Q: The target is a response regulator from Pseudomonas, or possibly one domain of it: MHAYSGSTAAPSIMIVEDEDLLRELLTEAFSEMGVAVSAVATADDGLTAFEKNTAFDLLVTDVRTPGRMNGWDLAKAVYDQRPNVPIIITSGYSAEQHNNELPPSACFVQKPWSLESLCELAKTLLHGS

The starting minibinder is: MSESTRAFLKLVIEKLEEHIEELEGRVENASPEVKEKAEDALEKFARASDSGDFSYDDLFEIVELFRDIERAVDEEEQ

This is the structural model for those sequences.
């Protein structure tokens, strides 16, 4: 049994991933790290949550999502308002780097990458923020 | 592995099997390159299933492979 004493909140991550099973697996993996997770299917939904002041300490977004915005658009919007929040942008193809300038707070992770390596990067960025 | 984690992974595997079944029909009309990727992914899934030792990382990799295949099929169908 543990008692709460008004201690610090757990760090939190927003995840944007349109594939349902990947979103579920990512959510579980980060939750096992002790991180609070907010997961959405699209960059449009991510922006809506961000504009509603959903707090997060790290954004992890796939570059490709359905709708009006992609992960680049979301990363820029987050940087413009909260430049100190680190951002991981994931991609399956280098072709998506169509002259996009990364916000200073963002890193781009291109395949091949593993769930373990993504979690290690996220942990590093959460400690540095 | 806890009972809740084991139950979670079983559910993901079940959903993945349904997704693969739907995708196989679409792969039949895809390029030889996409068909080869699909065959490789199916072999990896079958091997993991036969071992009875589905690790979290193995399942994540397999789901990601099928997502990539679906994206490739989508592009060819456009």
């Amino acid at each position: 049994m543990h008692a709460y004493s008004g201690s610090t909140a757990a760090p939190s991550i927003m995840i944007v991933e349109d594939e349902d099973l990947l979103r579920e697996l990512l959510t579980e993996a980060f939750s096992e790290m002790g991180v609070a997770v907010s997961a959405v299917a699209t960059a449009d939904d991510g922006l809506t949550a961000f504009e509603k002041n959903t707090a997060f300490d790290l954004l992890v977004t796939d570059v490709r999502t359905p709708g009006r915005m992609n992960g680049w658009d979301l990363a820029k919007a987050v940087y413009d308002q909260r430049p100190n929040v680190p951002i991981i942008i994931t991609s399956g193809y280098s072709a998506e780097q169509h002259n996009n300038e990364l916000p200073p707070s963002a890193c781009f992770v291109q395949k091949p990458w593993s769930l373990e390596s993504l979690c290690e990067l996220a942990k590093t960025l959460l400690h540095g923020s | 592995m806890s009972e809740s984690t084991r139950a979670f992974l079983k559910l993901v595997i079940e959903k993945l099997e349904e997704h693969i079944e739907e995708l196989e029909g679409r792969v039949e009309n895809a390029s030889p390159e996409v068909k080869e990727k699909a065959e490789d992914a199916l072999e990896k899934f079958a091997r993991a299933s036969d071992s009875g030792d589905f690790s979290y990382d193995d399942l994540f990799e397999i789901v990601e492979l099928f997502r990539d295949i679906e994206r490739a099929v989508d592009e060819e169908e456009q």

A: Every structure and binding effect discussed here is computed, not measured.

Q: The first design mutates the binder with L9→A, K15→R, L16→F and Y56→N. Is that predicted to favour binding?

A: No, it is strongly unfavourable, and no reliable complex is predicted. In the parent sequence, helix 1 brings L9 near target L25, sets K15 and L16 against target L21, and pairs K15 with target E24. On helix 3, Y56 covers target L25, E28, A29 and L115. Losing that broad ring may matter, but no mutation can be singled out.

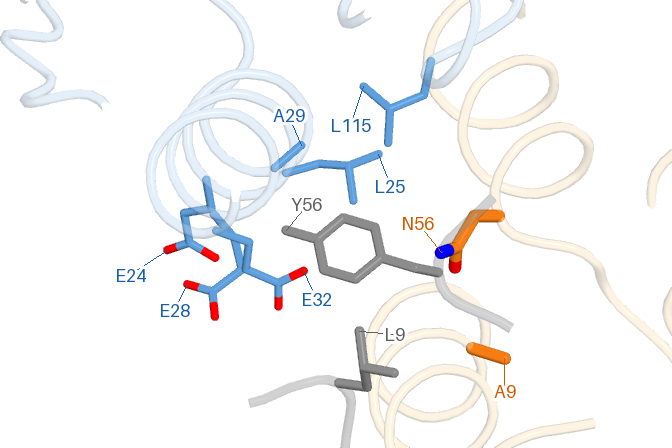
Binder Y56→N and L9→A near target L25, E28 and L115, with old side chains in gray, new ones in orange and target residues in blue. In every panel, a dashed line is a polar contact in that particular model; the text follows the consensus of the predictions, so the two can differ.

Q: True or false: V63→Y changes predicted binding very little.

A: False; it deteriorates sharply, with no dependable binding pose. V63, on helix 3, rests against target L21 and L22. Tyrosine is probably too bulky for that space.

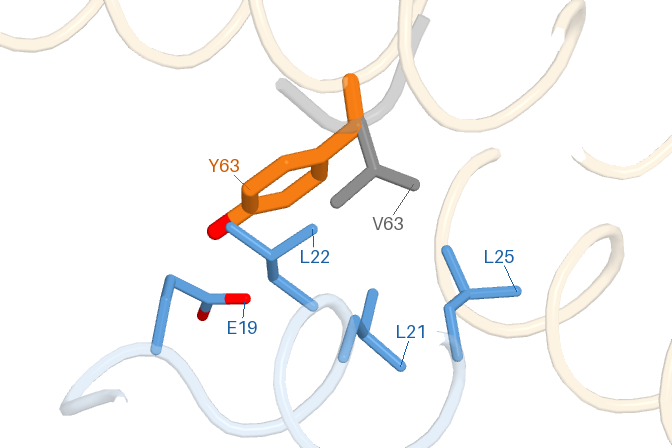
V63→Y beside target L21, L22 and L25.

Q: Which way does predicted binding move with F8→V and D53→R?

A: Upward, and this becomes the parent sequence. F8 lies across target E24, L25 and E28, whereas valine meets only E28. Binder K15 loses its salt bridge to target E24, but binder S2 gains a hydrogen bond to target E32, and S4 and T5 gain them to target E28. The smaller side chain may let helix 1 settle differently. Loop position 53 makes no steady contact either way, though an indirect contribution remains possible.

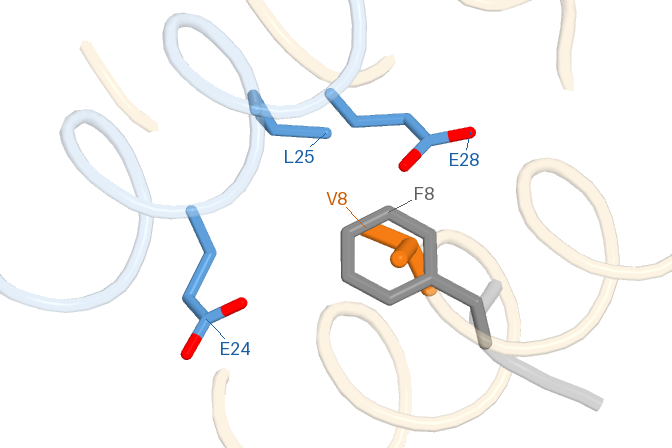
F8→V beside target E24, L25 and E28.

Q: Are L59→F, E64→F, R67→Q and E75→N together expected to help?

A: No, the prediction is far worse and yields no trustworthy pose. In the parent's helix 3, L59 touches target L25, E64 pairs with target K111, and E75 grazes target R64. R67 forms salt bridges with target E17, D18 and D62. Removing its charge from that acidic cluster is a plausible cause, as is crowding by the new rings.

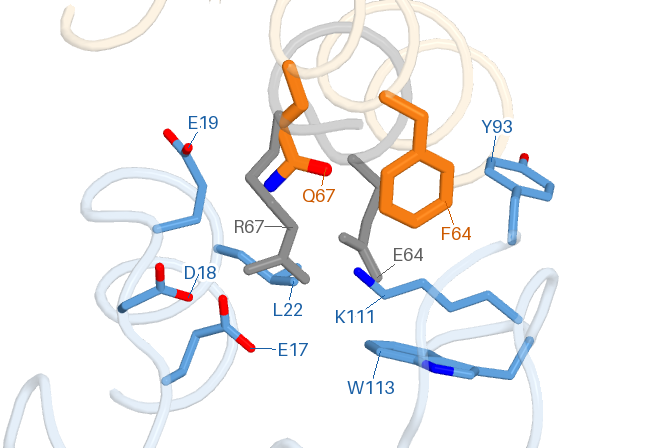
R67→Q and E64→F near target E17, D18, L22 and K111.

Q: True or false: S4→R leaves modelled binding much the same.

A: False; it weakens. Near the start of helix 1, serine hydrogen-bonds to target E28, and arginine replaces this with packing and a salt bridge. That looks attractive, but binder Y56 loses a hydrogen bond to the backbone of target L25, which may outweigh it.

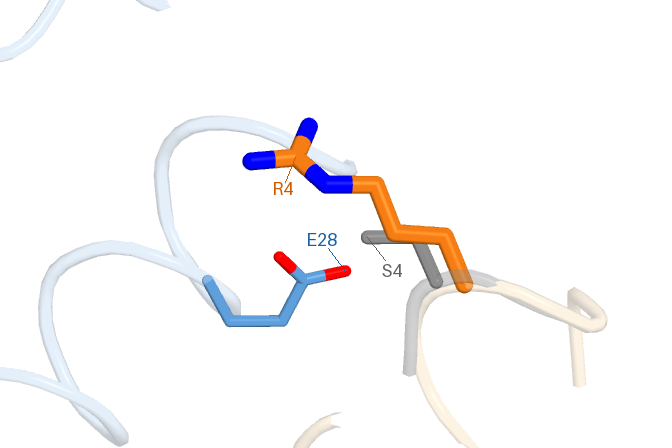
S4→R beside target E28.

Q: In which direction does T5→N take predicted binding?

A: Steeply downward. Threonine sits against target E28 and hydrogen-bonds to it through both side chain and backbone. Asparagine still touches E28 but bonds to target E32 instead, and the hydrogen bonds from binder S2, S4 and Y56 disappear. Threonine seems to hold this end of helix 1 in register.

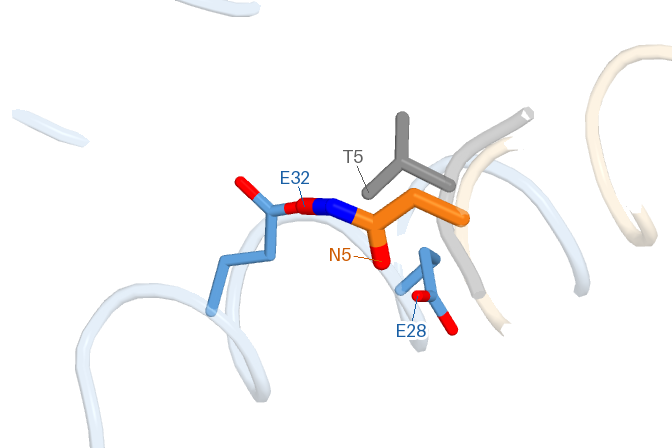
T5→N beside target E28 and E32.

Q: Does the prediction favour S4→A with E64→Q?

A: No, it is unfavourable. Alanine cannot make serine's hydrogen bond to target E28. Glutamine stays against target L22 and K111, trading the salt bridge with K111 for a hydrogen bond. Binder Y56 again loses its bond to the target backbone. The two mutations' effects cannot be separated.

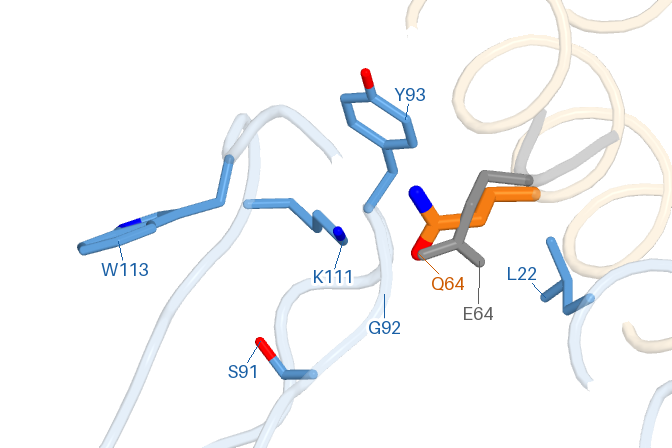
E64→Q near target L22, K111 and W113.

Q: True or false: V63→A makes little difference to computed binding.

A: False; it deteriorates. Alanine keeps target L22 but no longer reaches L21, and binder R67 loses its salt bridge to target D18. Since tyrosine also fares poorly, this position appears to need a modest hydrophobic side chain that fills the space without overfilling it.

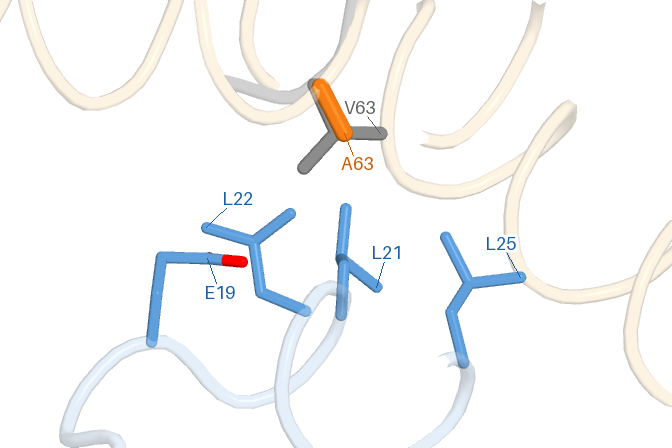
V63→A beside target L21, L22 and L25.

Q: What is the predicted direction for E64→L?

A: Upward, and the mutation joins the parent sequence. Leucine gives up the salt bridge to target K111 but keeps packing against it and L22, and adds target W113. Binder V63 now reaches target L25 too. Binder D57 loses a hydrogen bond to the backbone of target E116, and R67 its salt bridge to target D18, so nonpolar packing seems worth more here than those polar links.

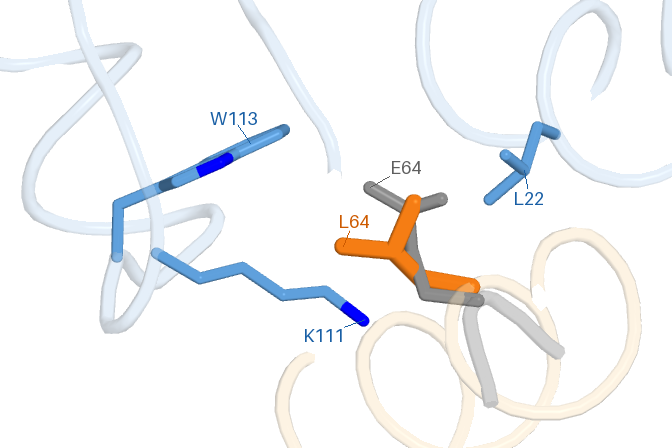
E64→L among target L22, K111 and W113.

Q: With L64 in place, is S4→R a favourable mutation in the predictions?

A: It is neutral, and is not kept. Arginine again swaps serine's hydrogen bond for a salt bridge to target E28. This time binder Y56 keeps its hydrogen bond and T5 gains one to target E32. The same mutation can evidently play out differently in another background.

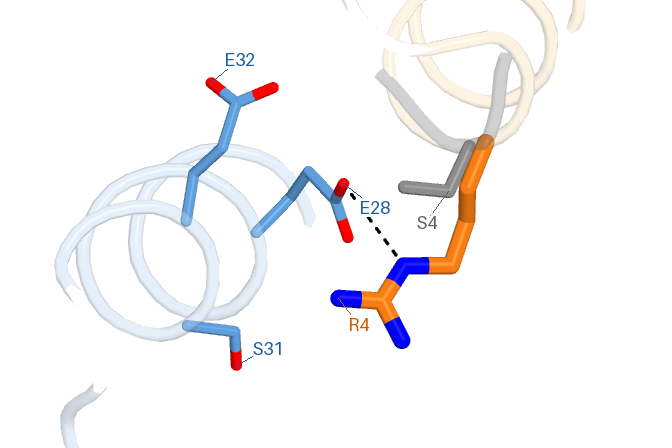
S4→R near target E28, S31 and E32.

Q: True or false: R67→G has little effect on expected binding.

A: False; it falls sharply. Arginine forms salt bridges with target E17 and D62 and lies against E19 and L22, while glycine makes no lasting contact. Binder Y56, V63 and L64 lose contacts as well. This points to R67 as an anchor, although glycine may also loosen the helix.

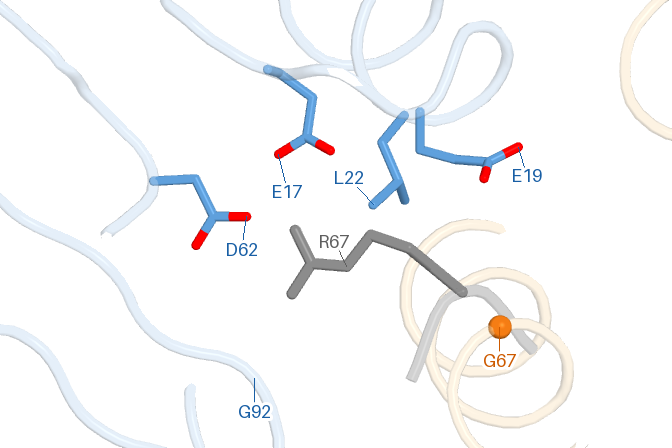
R67→G near target E17, E19, L22 and D62.

Q: Where does predicted binding go with L9→M, H19→N, D57→E and E70→K?

A: Upward, and all four are carried forward. On helix 3, D57 sits near the like charge of target E116. The longer glutamate hydrogen-bonds to the backbone of target L115 and E116 and leans on L115. Binder N19 only brushes target E19 and L21, and positions 9 and 70 have no steady contact before or after. E57 offers the clearest explanation, but is not tested alone.

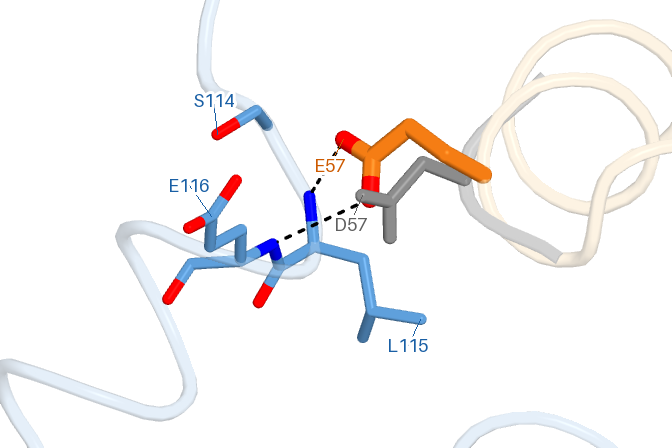
D57→E beside target S114, L115 and E116.

Q: Is R71→Q with E75→P predicted to be favourable?

A: No, strongly unfavourable. Late in helix 3, R71 forms salt bridges with target D18 and D62, and E75 with target R64. Glutamine retains only a backbone hydrogen bond with target R64, and proline loses contact. Binder V8 gains some packing, while L59 leaves target L25. Both the lost charge pairs and proline's tendency to break helices could contribute.

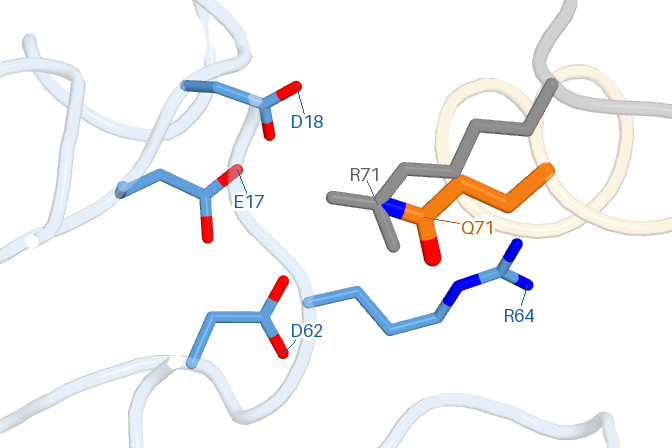
R71→Q near target D18, D62 and R64.

Q: True or false: Y56→T with F60→I hardly alters modelled binding.

A: False; it becomes far worse. These helix 3 rings together cover target L22, L25, L26, E28 and L115. Threonine reaches only L115 and drops the hydrogen bond to L25's backbone, while isoleucine meets just L22 and W113. Binder E57 also loses its hydrogen bonds. The smaller, branched side chains probably leave this hydrophobic patch underfilled.

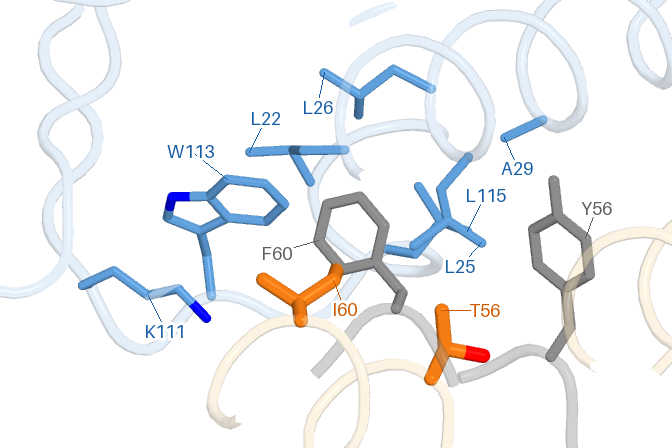
F60→I and Y56→T near target L22, L25, L26 and L115.

Q: For E75→L, what direction is predicted?

A: No real change, so the parent sequence stays. The salt bridge to target R64 disappears, and binder E57 loses its bond to the backbone of target L115. That salt bridge therefore looks dispensable, suggesting that the earlier drop with R71→Q and E75→P comes from losing R71 or introducing proline.

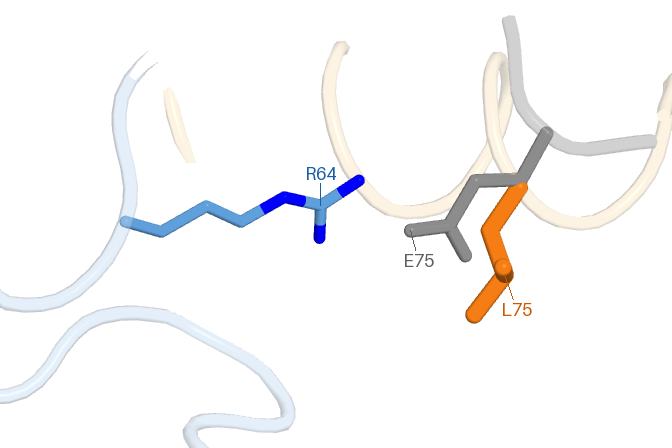
E75→L beside target R64.

Q: Is F60→Y expected to benefit binding?

A: It is neither helpful nor harmful, and is not adopted. Tyrosine preserves phenylalanine's contacts with target L22, L25, L26 and L115 and adds W113. The shared aromatic ring seems to do the work, with the hydroxyl simply tolerated.

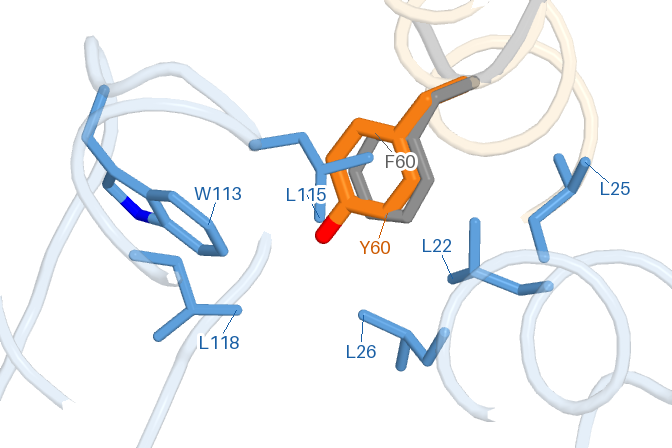
F60→Y among target L22, L25, L26, W113 and L115.

Q: True or false: V12→Q with R67→K barely shifts predicted binding.

A: False; it declines. On helix 1, glutamine keeps valine's contacts with target L21 and L25, touches E24 and hydrogen-bonds to E28, while binder S2, S4 and T5 lose hydrogen bonds. Lysine pairs with target E17, D18 and D62 but leaves L22. With the positive charge preserved, the disturbed helix 1 network is a reasonable suspect, though lysine may share the blame.

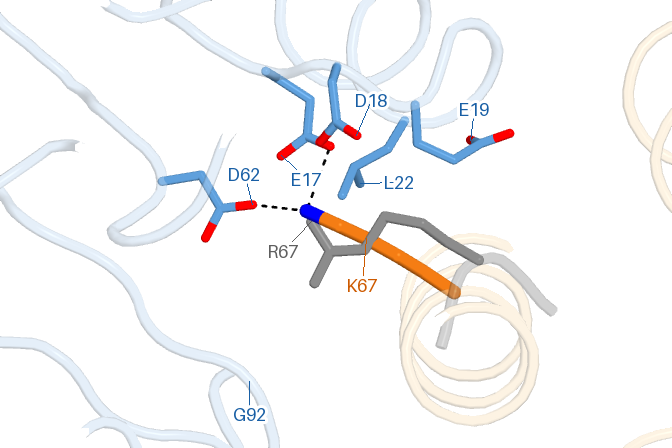
R67→K near target E17, D18, L22 and D62.

Q: Which way do L59→W and D68→W send computed binding?

A: Far downward. Tryptophan at 59 only skims target L25, where leucine fits closely. At 68, it keeps aspartate's contact with target Y93 but forfeits a salt bridge to K111. Helix 1 also loses contacts through S2, T5 and V12, although T5 gains a bond to target E32. The added bulk may push the binder out of position.

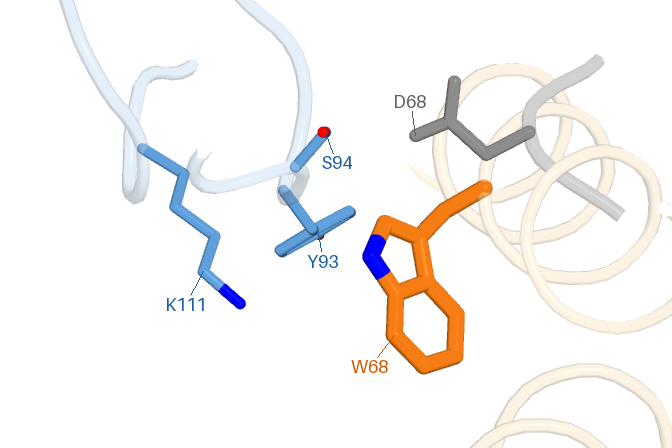
D68→W near target Y93, S94 and K111.

Q: Do the predictions favour L16→I with F60→H?

A: No, it is strongly unfavourable, and no convincing pose emerges. In the parent, L16 on helix 1 has only glancing contact with target L21, whereas F60 nestles among target L22, L25, L26 and L115. The smaller, more polar histidine probably suits those leucines poorly, though isoleucine could also disturb the binder's fold.

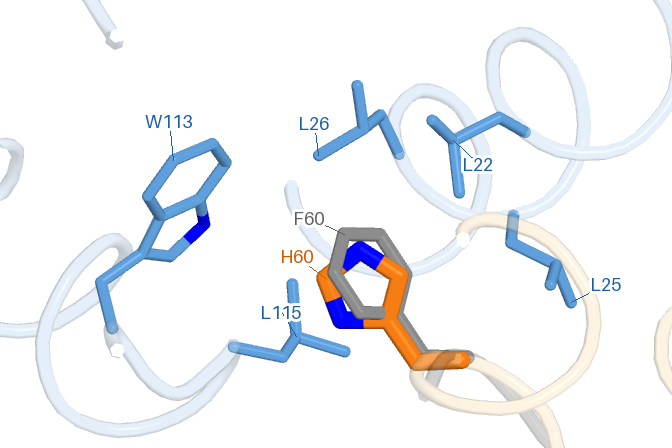
F60→H, overlaid on the parent's pose, near target L22, L25, L26 and L115.

Q: Which design is best overall?

A: The one combining F8→V, L9→M, H19→N, D53→R, D57→E, E64→L and E70→K. It is predicted to bind far better than the start, with a confidently modelled interface: MSESTRAVMKLVIEKLEENIEELEGRVENASPEVKEKAEDALEKFARASDSGRFSYEDLFEIVLLFRDIKRAVDEEEQ

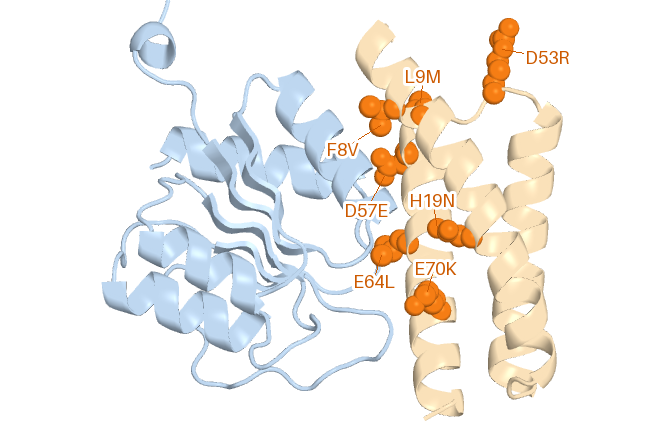
The whole final complex, with the target in pale blue, the binder in pale orange and side chains that differ from the start as orange spheres.

Q: What does this target want from a binder?

A: The predictions favour a fitted hydrophobic surface over target L21, L22, L25, L26, W113 and L115. The binder supplies it through Y56, phenylalanine or tyrosine at 60, valine at 63 and leucine at 64, supported by V12 and L59.

Beside this, they favour positive side chains at binder 67 and 71, arginines in the best design, facing target E17, D18 and D62. Binder S2, S4 and especially T5 provide hydrogen bonds to target E28 and E32, in a design with a small side chain at 8. Binder E57 reaches the backbone of target L115 and E116, and D68 pairs with target K111.

They disfavour tyrosine or alanine at 63, asparagine at 5 and glycine at 67. Designs that shrink the rings at 56 and 60, enlarge 59 or neutralise 71 also fare badly, though always alongside other mutations. A salt bridge alone is a poor guide: adding one at 4 brings no predicted gain, the one at 75 is expendable, and position 64 does better with leucine.